# Side-chain changes in a minibinder against a Ubiquitin Mut7-C domain-containing protein

The target is a Ubiquitin Mut7-C domain-containing protein from Bacillota.

Target sequence: MGCVEVRGFGDLRKLFEEKSWPFPLSVDLEGATTAGELAKRLGIPFDKIEVAFVNGLAQSLDYVVKPGDRVAYVPPGTPGPYRVFLGFVQKKAQA

Starting binder sequence: SIRRIVRREMRGFSQDSIDFVIFLYENGEKVVELHLSEVEEYERKEGGKLSERDRRKVRALRNALRAVLRYIRANQ

Here is the predicted structure of the unmutated complex.
């Protein structure tokens, strides 16, 4: 029906680079799709996602994305603010 | 340009960090205001627990979001 833009930050940015995906990636929607289902379609493991931003606002992975949404996946870590500004706690779970 | 403004405020940060602030900008004034408020609140509540280095990173983010907000308002 329509499409969404997808970005990955932190180590997820590296996944985009490995797959030679554009940044942002345009993804066609095939009906009602949650942010979690979208990630699954893209091969993004859920354990590498702590936060999904949709249009700049944090949403659960159960959020149903809409055509024109800007979706950004952020890897694990303390979310605020953005794990000390994308501080990359995804490198290792805190002990 | 907005990208130049963000790079100036975030001198020394990765392109990934700069792209994240640009992503917030693309979502409009209200989104930027919300994130600035969240960063300011985080700084008040958690700033004392941060290392000097991490505190400087949070400050740079706050300053970048303030600059973005000023840019948006100046171009309305």
């Amino acid at each position: 029906m329509g499409c969404v833009e997808v970005r990955g930050f932190g180590d997820l940015r590296k996944l985009f680079e490995e797959k030679s995906w554009p940044f942002p990636l345009s993804v066609d929607l095939e009906g009602a799709t949650t942010a979690g289902e979208l990630a699954k379609r893209l091969g993004i493991p859920f354990d590498k996602i702590e936060v999904a931003f949709v249009n700049g606002l944090a949403q659960s992975l159960d959020y149903v994305v809409k055509p024109g949404d800007r979706v950004a996946y952020v890897p694990p870590g303390t979310p605020g603010p953005y794990r000390v500004f994308l501080g990359f706690v995804q490198k290792k779970a805190q002990a | 340009s907005i990208r130049r403004i963000v790079r100036r405020e975030m001198r020394g940060f990765s392109q990934d960090s700069i792209d994240f602030v640009i992503f917030l900008y693309e979502n409009g004034e209200k989104v930027v205001e919300l994130h600035l408020s969240e960063v300011e609140e985080y700084e008040r509540k958690e700033g004392g627990k941060l290392s000097e280095r991490d505190r400087r990173k949070v400050r740079a983010l706050r300053n970048a979001l303030r600059a973005v907000l000023r840019y948006i308002r100046a171009n309305q």

All structures and shifts in binding described here are computed predictions, unconfirmed by measurement.

1. The first design is N27->S + L65->G. Binder N27, in helix 2, rests against target N55 and G56, while L65, in helix 4, has no stable target contact. Predicted binding is improved, and this design becomes the reference. S27 hydrogen-bonds to target R70 and the backbone of N55 and G56. The binder shifts, bringing its F23 to target R70 and V71 and breaking the salt bridge from its E26 to target R7. A small hydroxyl probably suits this loop, although the two changes are not tested separately.

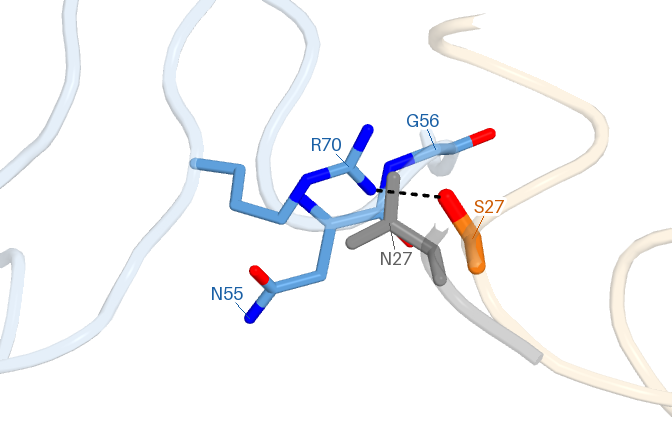
N27->S, with the old side chain in gray, the new one in orange, and target N55, G56 and R70 in blue. Dashes in these pictures mark polar contacts in a single prediction; the discussion ignores those that don't recur across predictions.

2. Q15->E + S17->L + F20->L alters helix 2. Binder Q15 grazes target R13, S17 touches target Y82, and F20 sits among target F9, F53, V74, Y82 and F85. Predicted binding is essentially unchanged, and the reference stays. L17 still meets target Y82, while L20 keeps F9, V74 and Y82 but loses F53 and F85. Leucine appears to fill enough of this hydrophobic patch.

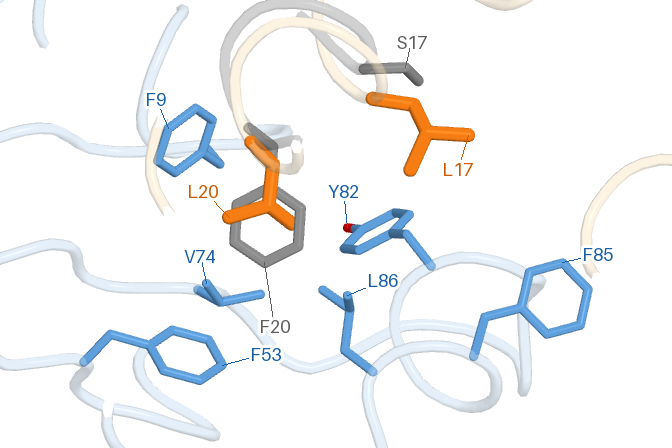
F20->L + S17->L beside target F9, F53, V74, Y82, F85 and L86.

3. In V21->T + F23->W, binder V21 only brushes target Y82 and F85, whereas binder F23 contacts target R7, F9, F53, G56, R70, V71 and A72. The design comes out behind in the prediction. W23 keeps the same partners, but binder S27 loses its bond to target N55, and binder F20 leaves target F85. The larger ring may displace its neighbors, though T21 could also contribute.

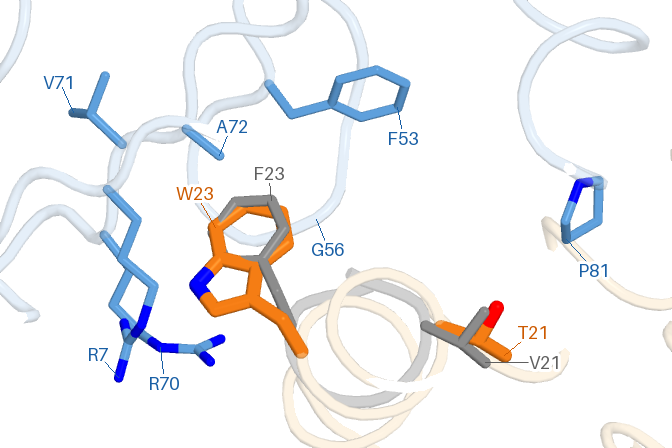
F23->W + V21->T with target R7, F53, G56, R70, V71, A72 and P81.

4. F20->L + F23->K replaces both binder phenylalanines that lie against target F9 and F53. Predicted affinity decreases sharply. The model finds no reliable placement for the binder, so new contacts cannot be assigned. Since L20 is tolerated in design 2, lysine is the likelier cause: it would put a positive charge on a largely nonpolar surface flanked by target R7 and R70.

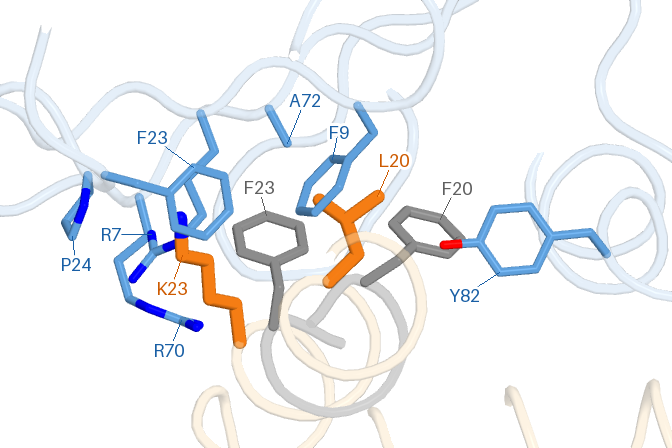
F23->K + F20->L laid onto the reference pose, near target R7, F9, R70, A72 and Y82.

5. Next is L24->V + S27->W. Binder L24 touches target F53, G56 and F85, and S27 bonds to target N55, G56 and R70. The pair is predicted to weaken binding greatly. V24 hardly reaches target G56, and W27 leans on N55 without the serine's hydrogen bonds. Lost nonpolar packing and crowding at the loop are both plausible causes.

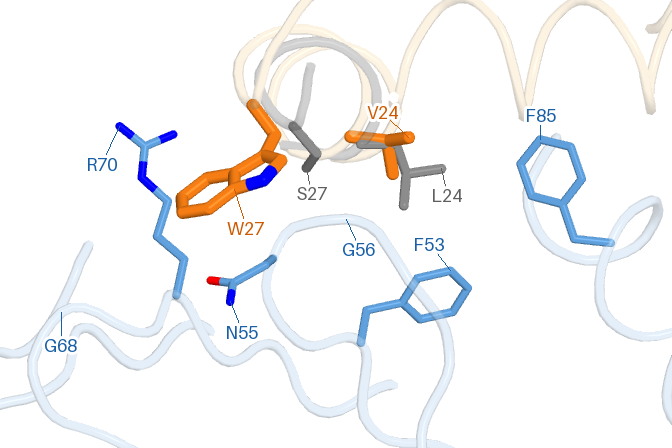
S27->W + L24->V with target F53, N55, G56, R70 and F85.

6. D16->N + L24->F changes the same leucine together with binder D16, which forms a salt bridge with target R13, touches F9 and hydrogen-bonds to G10 and Y82. This design is much less likely to bind, by the model, and has no dependable bound arrangement. Asparagine would remove the charge that pairs with target R13, and phenylalanine may be too bulky at position 24.

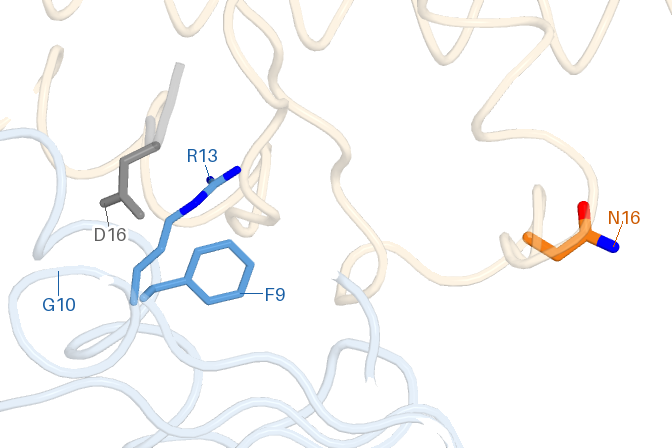
D16->N superimposed on the reference pose, with target F9, G10 and R13.

7. F20->I + H35->M spans helices 2 and 3. Binder F20 occupies the patch around target F53, and H35 bonds to the backbone of target G56 and touches F85. Predicted binding is reduced. I20 retains only target F9 and Y82, and M35 keeps F85 but loses the hydrogen bond. Either the thinner packing or the missing bond could account for this.

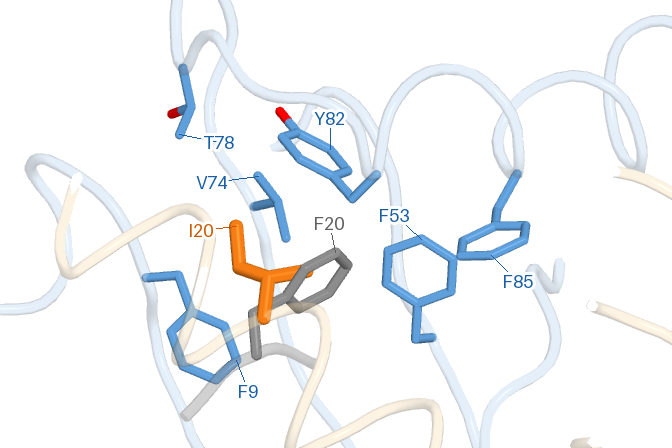
F20->I among target F9, F53, V74, T78, Y82 and F85.

8. In Q15->A + F20->L + E38->F, binder Q15 lightly touches target R13, F20 fills the hydrophobic patch, and E38 lies against target F88. The design comes out about level in the prediction and is not carried forward. L20 holds target F9 and V74, and F38 remains on F88. Leucine again seems acceptable, while a ring at position 38 brings no evident benefit.

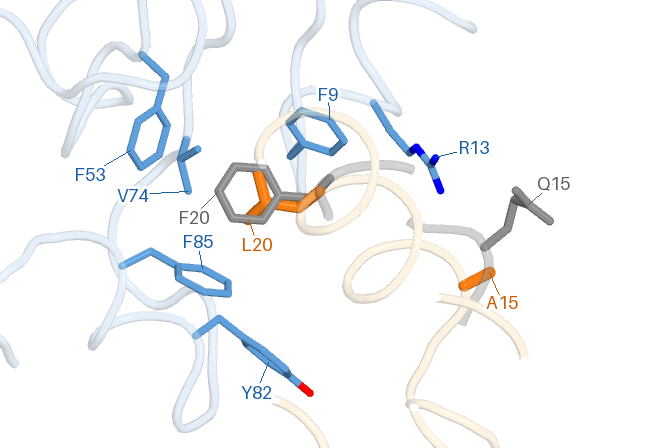
F20->L + Q15->A with target F9, R13, F53, V74, Y82 and F85.

9. F23->P + E38->Q replaces the binder ring lying across target R70, V71 and A72, and the glutamate next to target F88. Predicted affinity decreases steeply, and no credible complex emerges. Proline is the more probable cause, because it removes a broad contact surface and would also break backbone hydrogen bonding within helix 2.

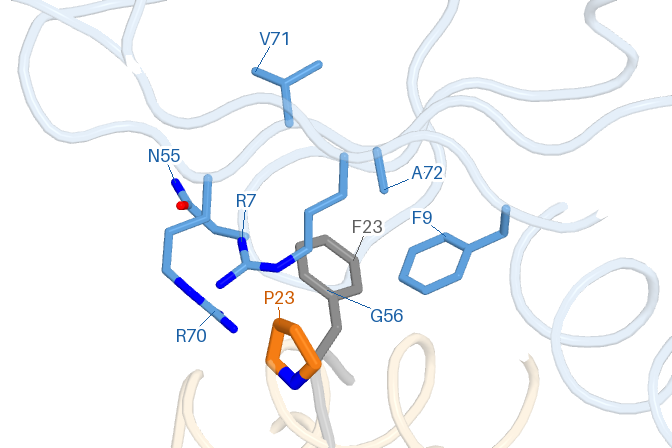
F23->P laid onto the reference pose, with target R7, F9, N55, G56, R70, V71 and A72.

10. H35->Y + E38->R + K45->E alters helix 3. Binder H35 contacts target G56 and F85, E38 touches target F88, and K45 has no lasting partner on the target. Predicted affinity increases, and all three changes enter the reference. Y35 preserves the F85 contact and the bond to the G56 backbone, and now also presses against that glycine. R38 just reaches target V89, and E45 stays clear. The contacts point to tyrosine's fuller packing, but its effect is not isolated.

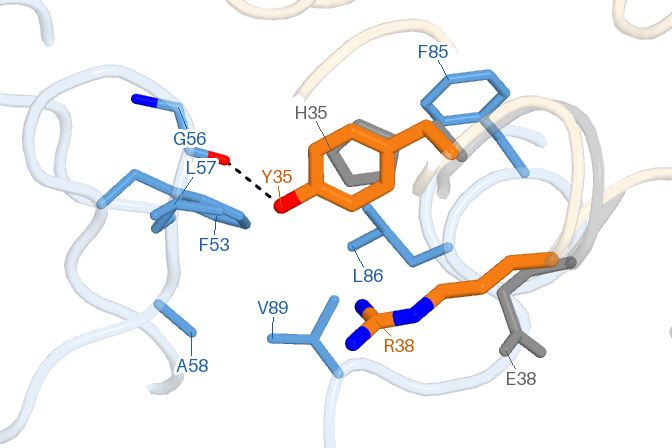
H35->Y + E38->R with target F53, G56, L57, A58, F85, L86 and V89.

11. F23->V + L24->Y changes adjacent binder residues, with F23 spanning the target strands from R7 across to F53, and L24 meeting target F53, G56 and F85. The design falls far behind the new reference in the prediction. Y24 keeps the leucine's partners, but V23 retains only target R7 and a backbone hydrogen bond to R70. Valine is probably too short to cover this surface.

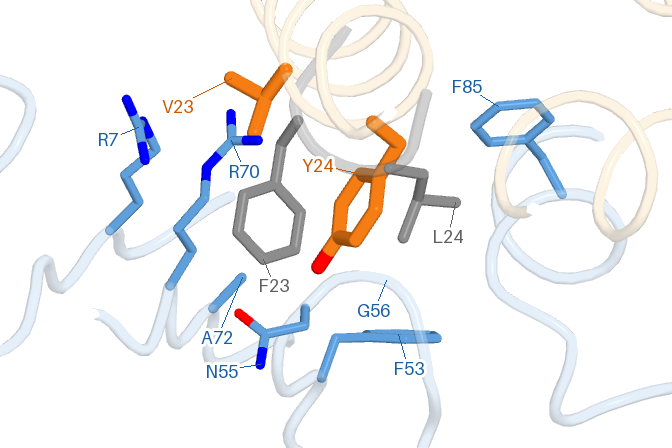
F23->V + L24->Y beside target R7, F53, N55, G56, R70, A72 and F85.

12. In D16->S + L61->W, binder D16 engages target F9, G10, R13 and Y82, and L61, in helix 4, touches target F85. Predicted binding is greatly reduced. S16 keeps the hydrogen bonds but loses the salt bridge and the F9 contact. W61 lies against target G80 and P81, and binder L24 comes away from target F53 and G56. The lost charge, displacement by tryptophan, or both may be responsible.

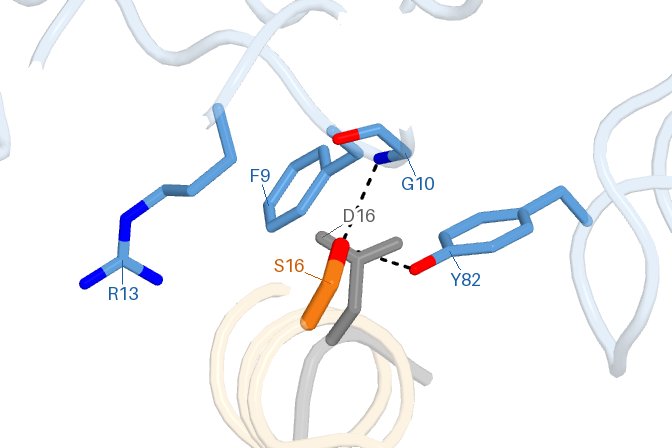
D16->S with target F9, G10, R13 and Y82.

13. D16->E + V31->E lengthens the binder acid paired with target R13 and replaces a helix 3 valine resting on target G56 and L57. By the model, the design is far less likely to bind. E16 keeps target F9 and G10 but loses R13 and Y82, and E31 touches only L57. Charge alone may be insufficient at position 16 without aspartate's geometry, although an acid beside the target's leucine could also be costly.

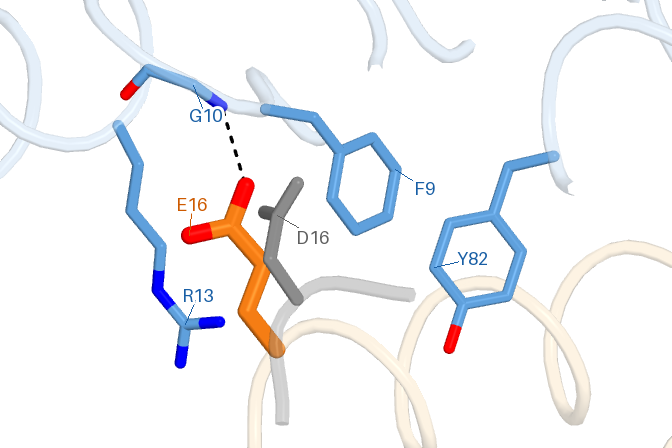
D16->E next to target F9, G10, R13 and Y82.

14. R11->K + K30->E + K57->L changes binder residues in a loop, helix 3 and helix 4, none in persistent contact with the target. Predicted binding is effectively unchanged, so the reference is retained. The new leucine reaches target P81 and Y82, while K11 and E30 remain off the interface. The added contact is perhaps too peripheral to matter.

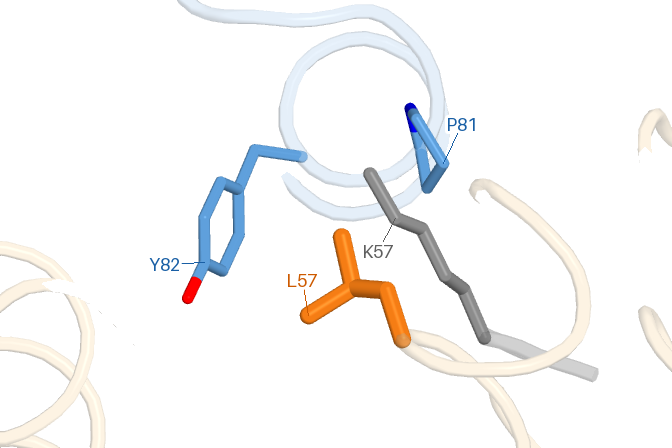
K57->L beside target P81 and Y82.

15. D16->F + L24->W puts aromatic rings in place of the binder aspartate at target G10 and R13 and the leucine at target F53, G56 and F85. The changes are predicted to weaken binding severely. F16 has no stable target contact, and W24 meets target F53 and L86. Binder F20 loses target F53, and binder F23 loses target V71. The polar network at position 16 is gone, and tryptophan may also disturb the central packing.

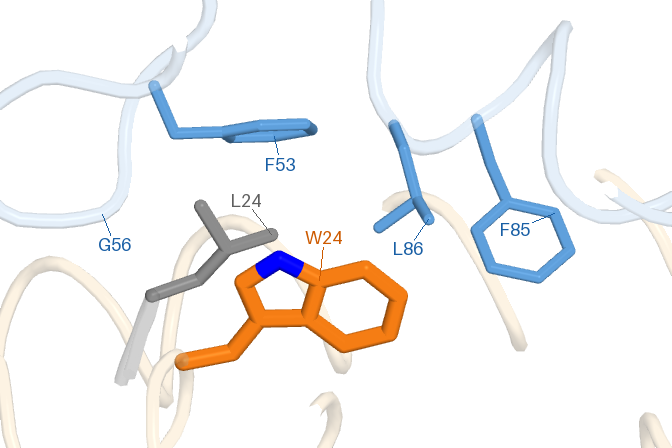
L24->W with target F53, G56, F85 and L86.

16. In F20->I + S27->N + Y35->V, binder F20 contacts target F9, F53, Y82 and L86, while S27 and Y35 both bond to the backbone of the target's G56 loop. The design comes out far behind in the prediction. I20 trades target F53 and L86 for V74, N27 still bonds to R70, and V35 touches only F85. Neither N27 nor V35 bonds to the loop backbone, which plausibly adds to any cost of isoleucine.

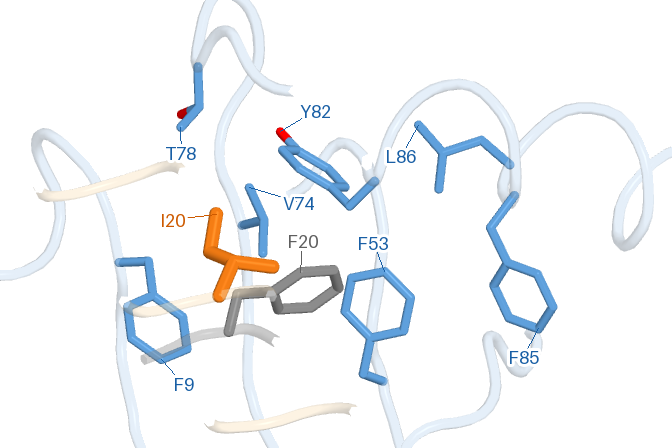
F20->I among target F9, F53, V74, T78, Y82, F85 and L86.

The best design overall is design 10, which carries N27->S + H35->Y + E38->R + K45->E + L65->G. Its predicted binding is greatly improved over the start, and its interface is modelled with confidence.

Final binder sequence: SIRRIVRREMRGFSQDSIDFVIFLYESGEKVVELYLSRVEEYEREEGGKLSERDRRKVRALRNAGRAVLRYIRANQ

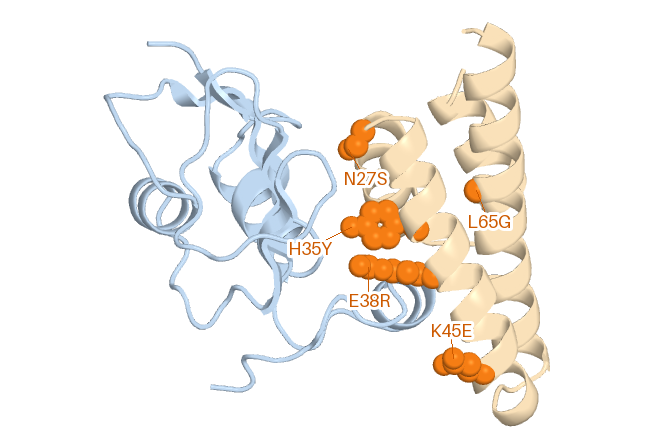
The final complex, with the target in pale blue, the binder in pale orange and side chains that differ from the start as orange spheres.

The predictions favor a binder whose helix 2 presents a hydrophobic center with a polar anchor on either side. In the center, they favor phenylalanine at 23 across the target strands, phenylalanine or leucine at 20 near target F9, and leucine at 24 against target F53 and F85. One anchor is aspartate at 16, paired with target R13 and G10. The other is serine at 27, bonded to the backbone of target N55 and G56, with binder V31 and Y35 meeting the same loop from helix 3. Outlying binder positions such as 11, 15, 30 and 57 appear tolerant.

Because the changes come in groups, the cautions are inferences. The predictions disfavor replacing binder D16, even with asparagine or glutamate, and replacing binder F23 with a larger, smaller, charged or helix-breaking residue. They also argue against isoleucine at 20, valine or aromatic rings at 24, and side chains at 27 or 35 that give up hydrogen bonds to the target backbone.